The starting design was a nanobody set against an ArsR/SmtB family transcription factor from an unclassified Curtobacterium. Residues are numbered sequentially along each chain, without an antibody scheme.

Target: MSESSSEPAVLDIISGLGNVTRALIIRSLSGMATPRSADEIAETLNVSRDNAQEHIAVLAKLGVLTLTPAAGPTARPRYLVDTETLSRRLEQTRTYLLNQ

Starting nanobody: QVQLQESGGGLVQAGGSLRLSCAASGGTFSSYAMAWFRQAPGKAREFAAGISRDGSYTDYEDSVKGRFTISRDNAKNTMYLQMNSLKPEDTAVYYCAADKLLSVISKDSFLFMDYWGKGTQVTVSS

The predicted pose of the binder on its target:
Amino acid sequence: MSESSSEPAVLDIISGLGNVTRALIIRSLSGMATPRSADEIAETLNVSRDNAQEHIAVLAKLGVLTLTPAAGPTARPRYLVDTETLSRRLEQTRTYLLNQ
Amino acid sequence: QVQLQESGGGLVQAGGSLRLSCAASGGTFSSYAMAWFRQAPGKAREFAAGISRDGSYTDYEDSVKGRFTISRDNAKNTMYLQMNSLKPEDTAVYYCAADKLLSVISKDSFLFMDYWGKGTQVTVSS
Repeated sequence: MSESSSEPAVLDIISGLGNVTRALIIRSLSGMATPRSADEIAETLNVSRDNAQEHIAVLAKLGVLTLTPAAGPTARPRYLVDTETLSRRLEQTRTYLLNQ
Repeated sequence: QVQLQESGGGLVQAGGSLRLSCAASGGTFSSYAMAWFRQAPGKAREFAAGISRDGSYTDYEDSVKGRFTISRDNAKNTMYLQMNSLKPEDTAVYYCAADKLLSVISKDSFLFMDYWGKGTQVTVSS
């Protein structure tokens, strides 16, 4: 039970946030009051829908984005930044990098 | 493409023990982070335990910490969950999951895993 045992989780967050498109997704969503679909995110960032979905999946696997359930059978899922999880994982990363 | 199959579920009295297994086929098992999720009746599927690719890092949901032990044997392409001191609230379908991207599936991870097993029922009677 040591700081070295958290290394895989820290490396996952560094790898996941170490991408310009994913950083822009986080920043764009953090400036908004409402959840956004993958299509809306793709349009805002001027990337393809498939590219946006790929990046969204990475961020969701990390817990940085959460999914709001679709409001019907044809409604698309919408995403929010989980600010609590992001902050906690960034703090874990800070303490790991500073050998604290 | 990997296929996952859980086994070892069943009915057990409170305070008892069970050991679940998740056998993997059709891929390079050691390249996946692995986890157990569980879904109680009427509830959402939730993380129970996770283990890194080489087994060096584990993480647990708070309510199972100290009672459950996750492990893996990469030579046998199998992940395990040793469940001790079982409680009625542990009653759930237990799913194994695998992900190629993450180094570890943790309690911060969501249900966006690459591969899922079909689940095995665990029922803990009082």

CDR3 supplied most of the interface. Its Leu101, Leu102 and Phe112 gathered around the target's Lys61, which formed salt bridges with the binder's Asp99 and Asp114. Binder Ser103 and Val104 hydrogen-bonded to target Asp12, binder Asp108 paired with target Arg88, and Tyr57 of CDR2 rested on target Ser5 and Pro8.

All structures and outcomes here were computed, so experiments might tell a different story. Each step was compared with the parent, meaning the best design up to then.

## Step 1: positions 57 and 106

With tryptophan in place of Tyr57 and threonine in place of Ser106, the predicted binding verdict was favorable. The larger ring kept target Ser5 and Pro8, reached Ser4 and hydrogen-bonded to the Ser5 backbone. Thr106 grazed target Ala9, where serine had no steady contact. Either swap could have helped, and both were carried forward.

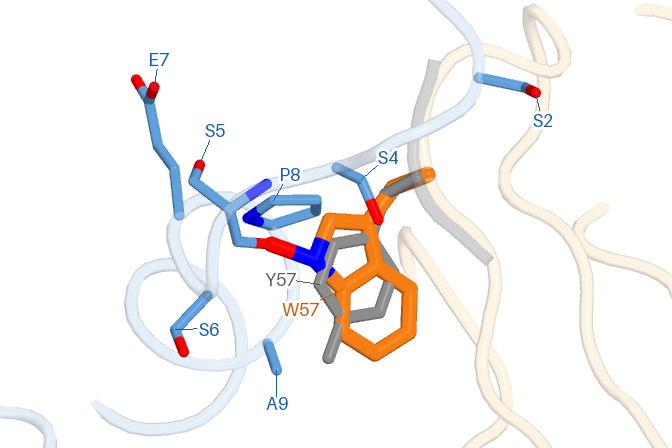
Tryptophan in place of Tyr57 near target Ser4, Ser5 and Pro8, with the old side chain gray, the new one orange and the target's residues blue. Throughout, dashed lines are the polar contacts of just the one model drawn; the discussion ignores those that don't recur across predictions.

## Step 2: position 108

The model suggested that tyrosine in place of Asp108 left affinity about where it was. This CDR3 position gave up its salt bridge to target Arg88 and lay against Thr85 and Arg89, while binder Trp57 and Leu111 gained contacts. The added packing perhaps offset the lost charge pair. The parent stayed.

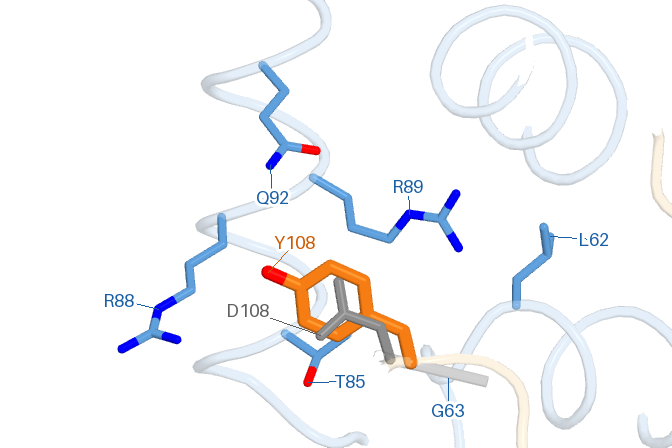
Tyrosine in place of Asp108, with target Thr85, Arg88 and Arg89.

## Step 3: positions 58 and 114

Where valine stood in place of Thr58 and asparagine in place of Asp114, predicted affinity slipped. Binder position 58, in CDR2, had no steady contact either way. Neutral Asn114 only brushed target Lys61, making the lost salt bridge the likelier cause, though it was not tested alone. Neither swap was kept.

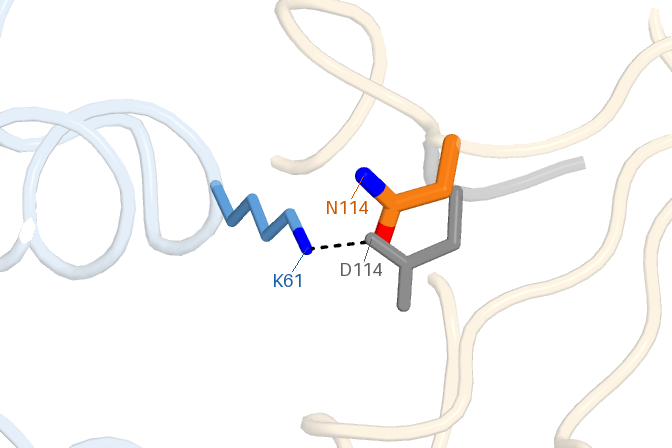
Asparagine in place of Asp114, beside target Lys61.

## Step 4: positions 101 and 102

With alanine in place of Leu101 and tyrosine in place of Leu102, the nanobody was expected to bind far worse. The model could not place it reliably. The leucines had covered target Asp12, Val58, Lys61 and Leu62, so shrinking one and enlarging the other may have spoiled a close fit. Both leucines stayed.

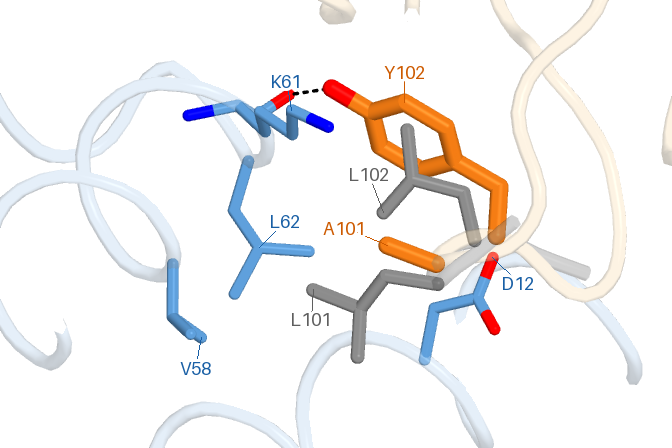
Alanine in place of Leu101 and tyrosine in place of Leu102, with target Asp12, Val58, Lys61 and Leu62.

## Step 5: position 109

Against the parent, glycine in place of Ser109 won on predicted binding. Serine had skimmed target Lys61, and glycine also lightly touched Ala60 and Gly63. Such faint contacts explain little, but glycine may have let CDR3 bend more easily or sit closer. This became the parent.

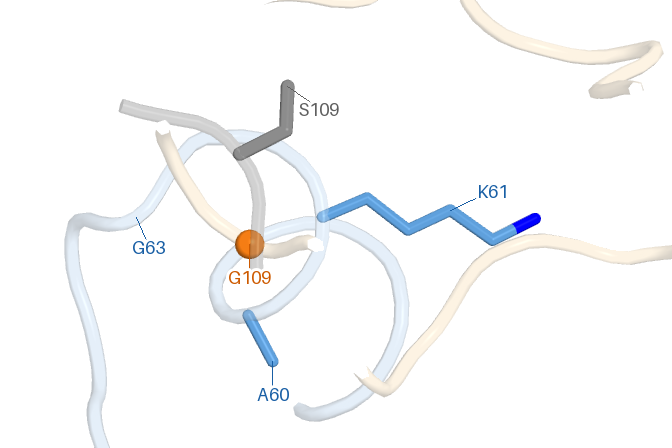
Glycine in place of Ser109, near target Ala60, Lys61 and Gly63.

## Step 6: position 103

For lysine in place of Ser103, the computed verdict was unfavorable. Lysine lay along target Pro8, Leu11 and Asp12 and kept the backbone hydrogen bond to Asp12, but serine's side-chain bond vanished and no salt bridge formed. Despite the complementary charge, a long side chain apparently suited this spot less well. Serine stayed.

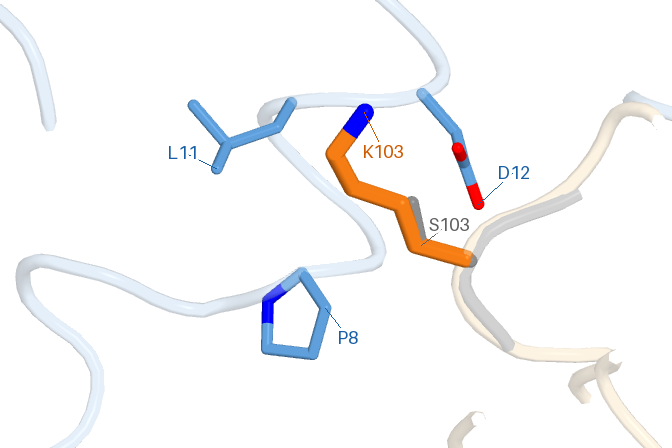
Lysine in place of Ser103, with target Pro8, Leu11 and Asp12.

## Step 7: positions 56 and 102

The model suggested that arginine in place of Ser56 and glycine in place of Leu102 left affinity far lower. No dependable binding arrangement emerged. Ser56 of CDR2 had made no steady contact, whereas Leu102 had touched target Asp12 and Lys61. Losing the leucine was therefore the stronger suspect, although arginine may have contributed. Both swaps were dropped.

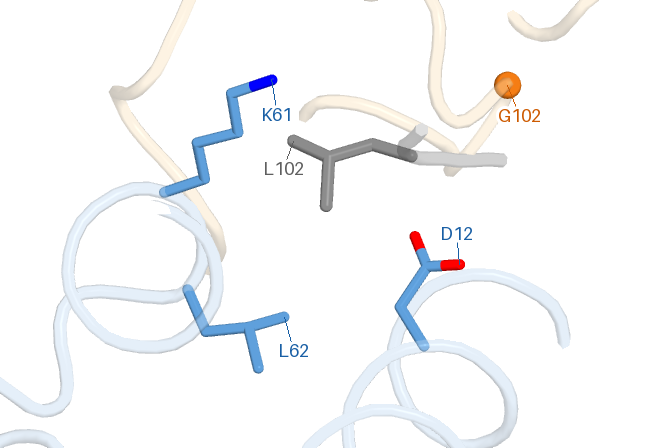
Glycine in place of Leu102, overlaid on the parent's pose beside target Asp12, Lys61 and Leu62.

## Step 8: positions 104 and 108

With isoleucine in place of Val104 and tyrosine in place of Asp108, predicted affinity climbed. Isoleucine kept valine's contacts with target Pro8 and Ala9 and its backbone bond to Asp12. Tyrosine traded salt bridges to target Arg88 and Arg89 for packing against Thr85 and Arg89.

Tyrosine alone had tied in step 2, hinting that isoleucine's extra carbon helped. That earlier parent lacked Gly109, however, so the credit remained uncertain. Both swaps were carried forward.

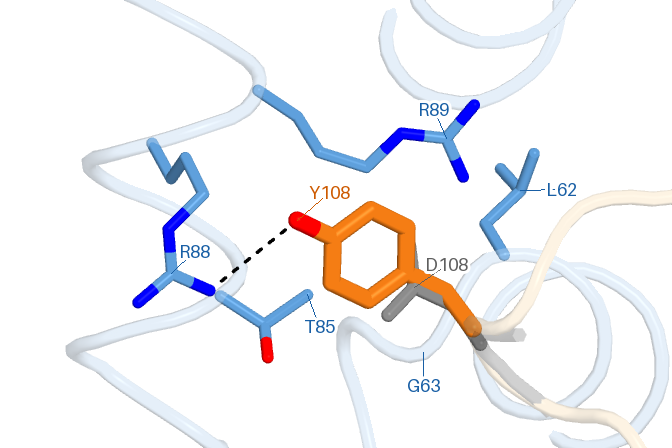
Tyrosine in place of Asp108, near target Thr85, Arg88 and Arg89.

## Step 9: positions 99 and 103

Carrying valine in place of Asp99 and lysine in place of Ser103, the nanobody was predicted to bind far worse. Its position on the target became uncertain. Valine could not replace the salt bridge to target Lys61, which plausibly compounded the cost lysine had shown alone. The parent stayed.

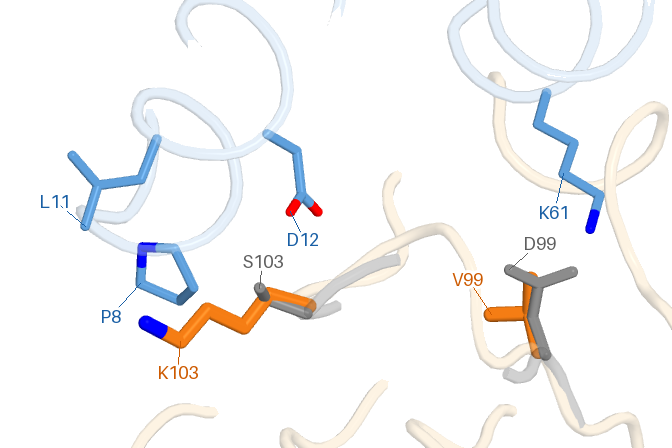
Valine in place of Asp99 and lysine in place of Ser103, overlaid on the parent's pose with target Pro8, Asp12 and Lys61.

## Step 10: positions 104 and 112

Arginine in place of Ile104 and alanine in place of Phe112 lost heavily to the parent on modelled binding. The model found no convincing complex. Arginine brought charge to a position facing nonpolar target Pro8 and Ala9, while alanine removed the ring covering Ala60, Lys61 and Leu67. Either could have done the damage, and neither was kept.

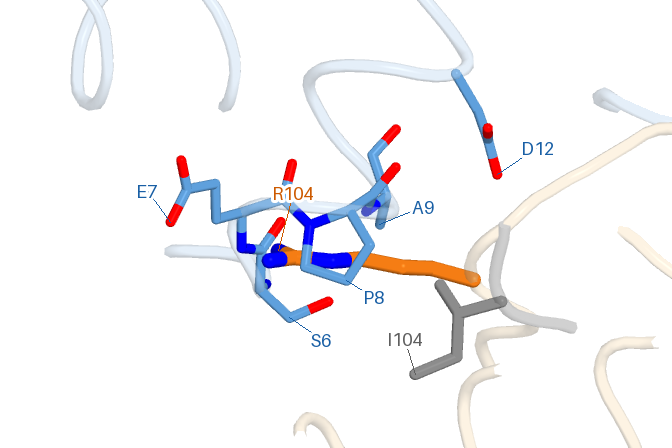
Arginine in place of Ile104, overlaid on the parent's pose near target Pro8, Ala9 and Asp12.

## Step 11: positions 102 and 103

For asparagine in place of Leu102 and arginine in place of Ser103, the predicted verdict was strongly unfavorable. The nanobody could not be placed with confidence. Both original residues had met target Asp12, and losing a hydrophobic side chain while adding bulk next door probably disturbed that fit. The parent stayed.

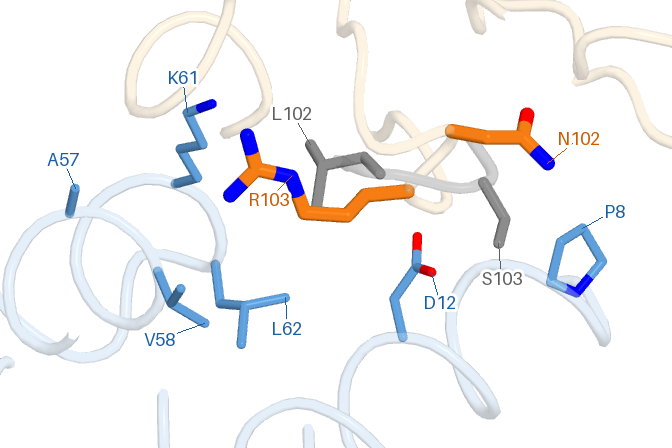
Asparagine in place of Leu102 and arginine in place of Ser103, overlaid on the parent's pose with target Pro8, Asp12 and Lys61.

## Step 12: positions 57 and 108

The model suggested that arginine in place of Trp57 and aspartate in place of Tyr108 lowered affinity. The pose shifted, and the new residues formed salt bridges with target Glu7 and Arg88, respectively. Arginine also touched target Ser4, Ser5 and Pro8, but aspartate lost tyrosine's packing against Thr85 and Arg89. The charge pairs apparently did not repay the two rings, which were retained.

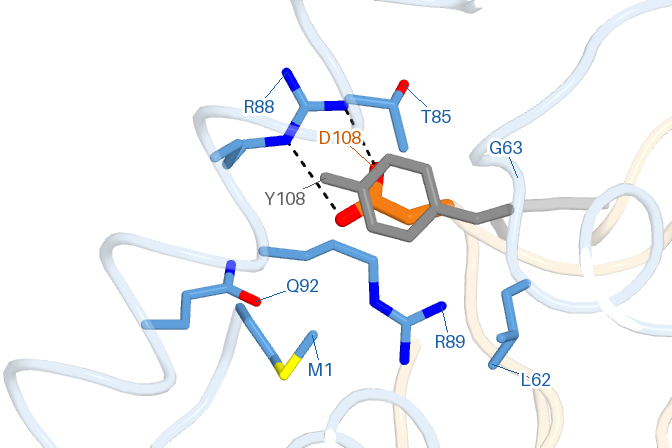
Aspartate in place of Tyr108, with target Thr85, Arg88 and Arg89.

## Step 13: positions 57 and 108

With serine in place of Trp57 and glutamate in place of Tyr108, predicted affinity fell steeply. Glutamate kept target Thr85 and Arg89 and added a salt bridge to Arg88. Serine held only target Pro8, losing Ser6 and Glu7. That shrunken contact seemed the likelier cause, though it was not isolated. The parent stayed.

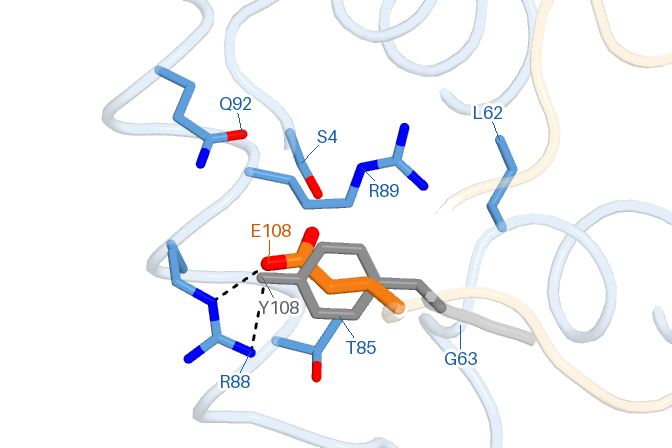
Glutamate in place of Tyr108, beside target Thr85, Arg88 and Arg89.

## Step 14: positions 108 and 112

Given isoleucine in place of Tyr108 and tryptophan in place of Phe112, the nanobody was expected to bind much worse. Isoleucine kept target Arg89 but lost Thr85, and tryptophan exchanged target Leu67 for Ala57. The pose moved, and binder Leu102 and Met113 lost touch with target Lys61. The bigger ring may have pushed CDR3 out of position. Both swaps were dropped.

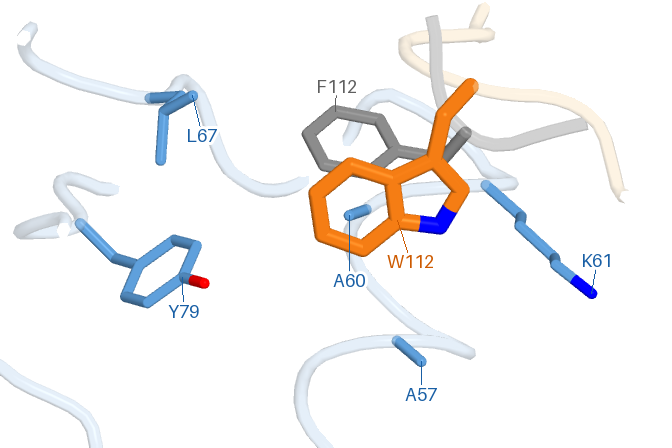
Tryptophan in place of Phe112, with target Ala57, Ala60, Lys61 and Leu67.

## Step 15: position 103

Against the parent, histidine in place of Ser103 lost on predicted binding. It kept target Pro8 and both hydrogen bonds to Asp12, so bonding alone did not explain the drop. Binder Tyr108 meanwhile moved from target Thr85 toward Arg88, suggesting that extra bulk nudged the loop. As with lysine, size seemed to matter, and serine stayed.

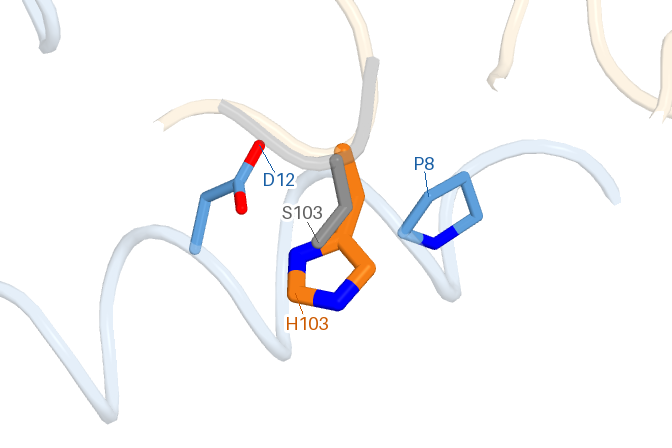
Histidine in place of Ser103, beside target Pro8 and Asp12.

## Step 16: position 106

For alanine in place of Thr106, the computed verdict was sharply unfavorable. No reliable pose remained, although threonine had only grazed target Ala9 and Arg89. Those contacts do not explain so large a loss. The hydroxyl shared by threonine and the original serine may have supported the shape of CDR3. Threonine stayed.

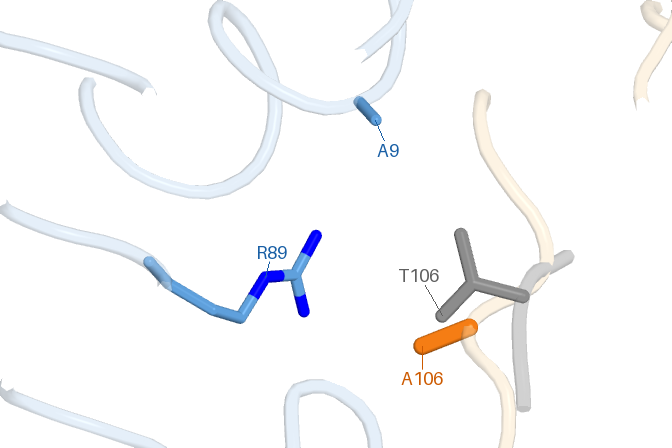
Alanine in place of Thr106, overlaid on the parent's pose near target Ala9 and Arg89.

## Step 17: positions 109 and 112

The model suggested that tyrosine in place of Gly109 and valine in place of Phe112 left affinity far lower. It could not settle on a complex. Tyrosine may have crowded the close approach to target Ala60, Lys61 and Gly63, while valine probably lacked phenylalanine's reach to Leu67. Neither swap was kept.

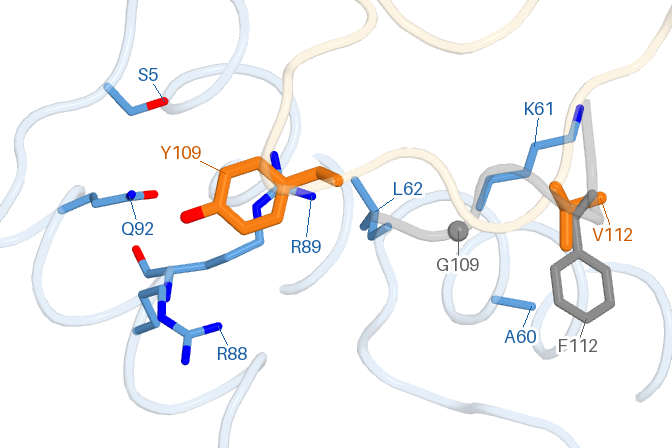
Tyrosine in place of Gly109 and valine in place of Phe112, overlaid on the parent's pose with target Ala60, Lys61 and Arg89.

## Step 18: positions 101 and 108

With serine in place of Leu101 and methionine in place of Tyr108, predicted affinity dropped sharply. Serine hydrogen-bonded to target Lys61 but lost Val58. In a shifted pose, methionine left target Thr85 and Arg89 and only skimmed Ala60, Leu65 and Leu67. New CDR2 contacts evidently did not make up for the lost packing, and the parent stayed.

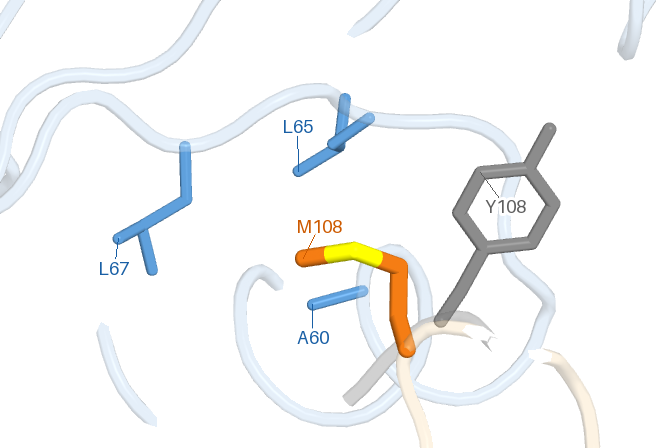
Methionine in place of Tyr108 near target Ala60, Leu65 and Leu67, with the parent overlaid on the new pose.

## Step 19: positions 109 and 112

With phenylalanine in place of Gly109 and leucine in place of Phe112, the nanobody was predicted to bind far worse. Its placement was again unreliable. As in step 17, a ring was added where glycine had sat close to the target and removed where it had covered target Leu67, so the two effects could not be separated. Both swaps were dropped.

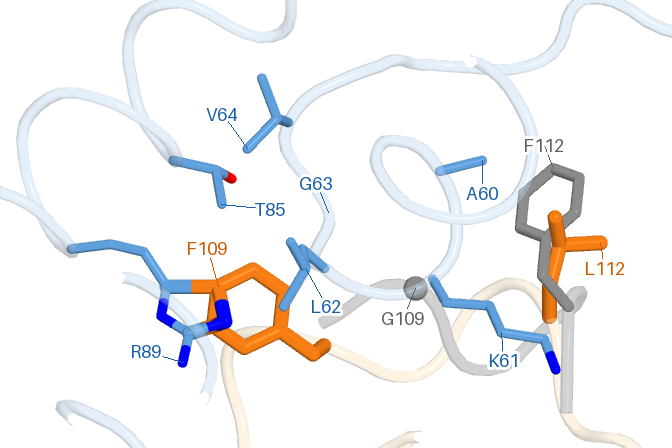
Phenylalanine in place of Gly109 and leucine in place of Phe112, with target Ala60, Lys61 and Gly63.

## The resulting design

The overall best came from step 8 and differed from the start by Trp57, Ile104, Thr106, Tyr108 and Gly109. It was predicted to bind far better than the starting nanobody, with moderate confidence in the modelled interface.

Final nanobody: QVQLQESGGGLVQAGGSLRLSCAASGGTFSSYAMAWFRQAPGKAREFAAGISRDGSWTDYEDSVKGRFTISRDNAKNTMYLQMNSLKPEDTAVYYCAADKLLSIITKYGFLFMDYWGKGTQVTVSS

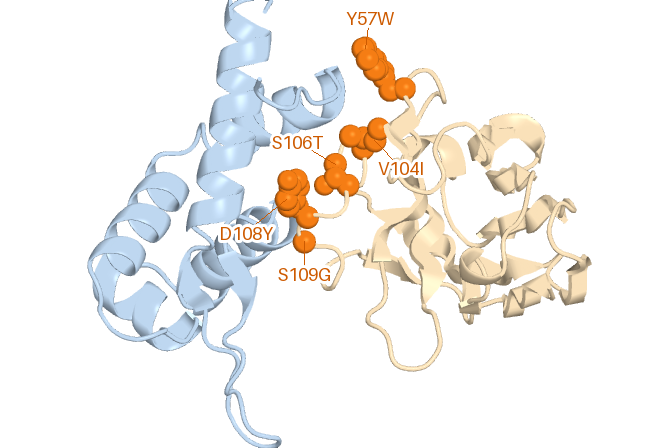
The whole final complex, with the target pale blue, the binder pale orange and the side chains that differ from the start as orange spheres.

## What this target wants

Around target Lys61, the predictions favored both charge and nonpolar cover: acidic binder residues at 99 and 114, leucines at 101 and 102, and phenylalanine at 112 reaching target Ala60 and Leu67. At target Pro8, Ala9 and Asp12, they favored a small hydrogen-bonding serine at binder position 103 and a branched hydrophobic residue at 104. The best design also had aromatic rings at 57, over target Ser6 to Pro8, and at 108, over target Thr85 and Arg89. Thr106 and Gly109 mattered more than their faint contacts suggested.

The predictions argued against bulk at binder positions 103 and 109, alanine at 106, replacing the leucines or Phe112, removing the acids beside target Lys61, and trading both outer rings for salt bridges. Much of this came from paired swaps, so the single-swap evidence at 103, 106 and 109 is the easiest to interpret.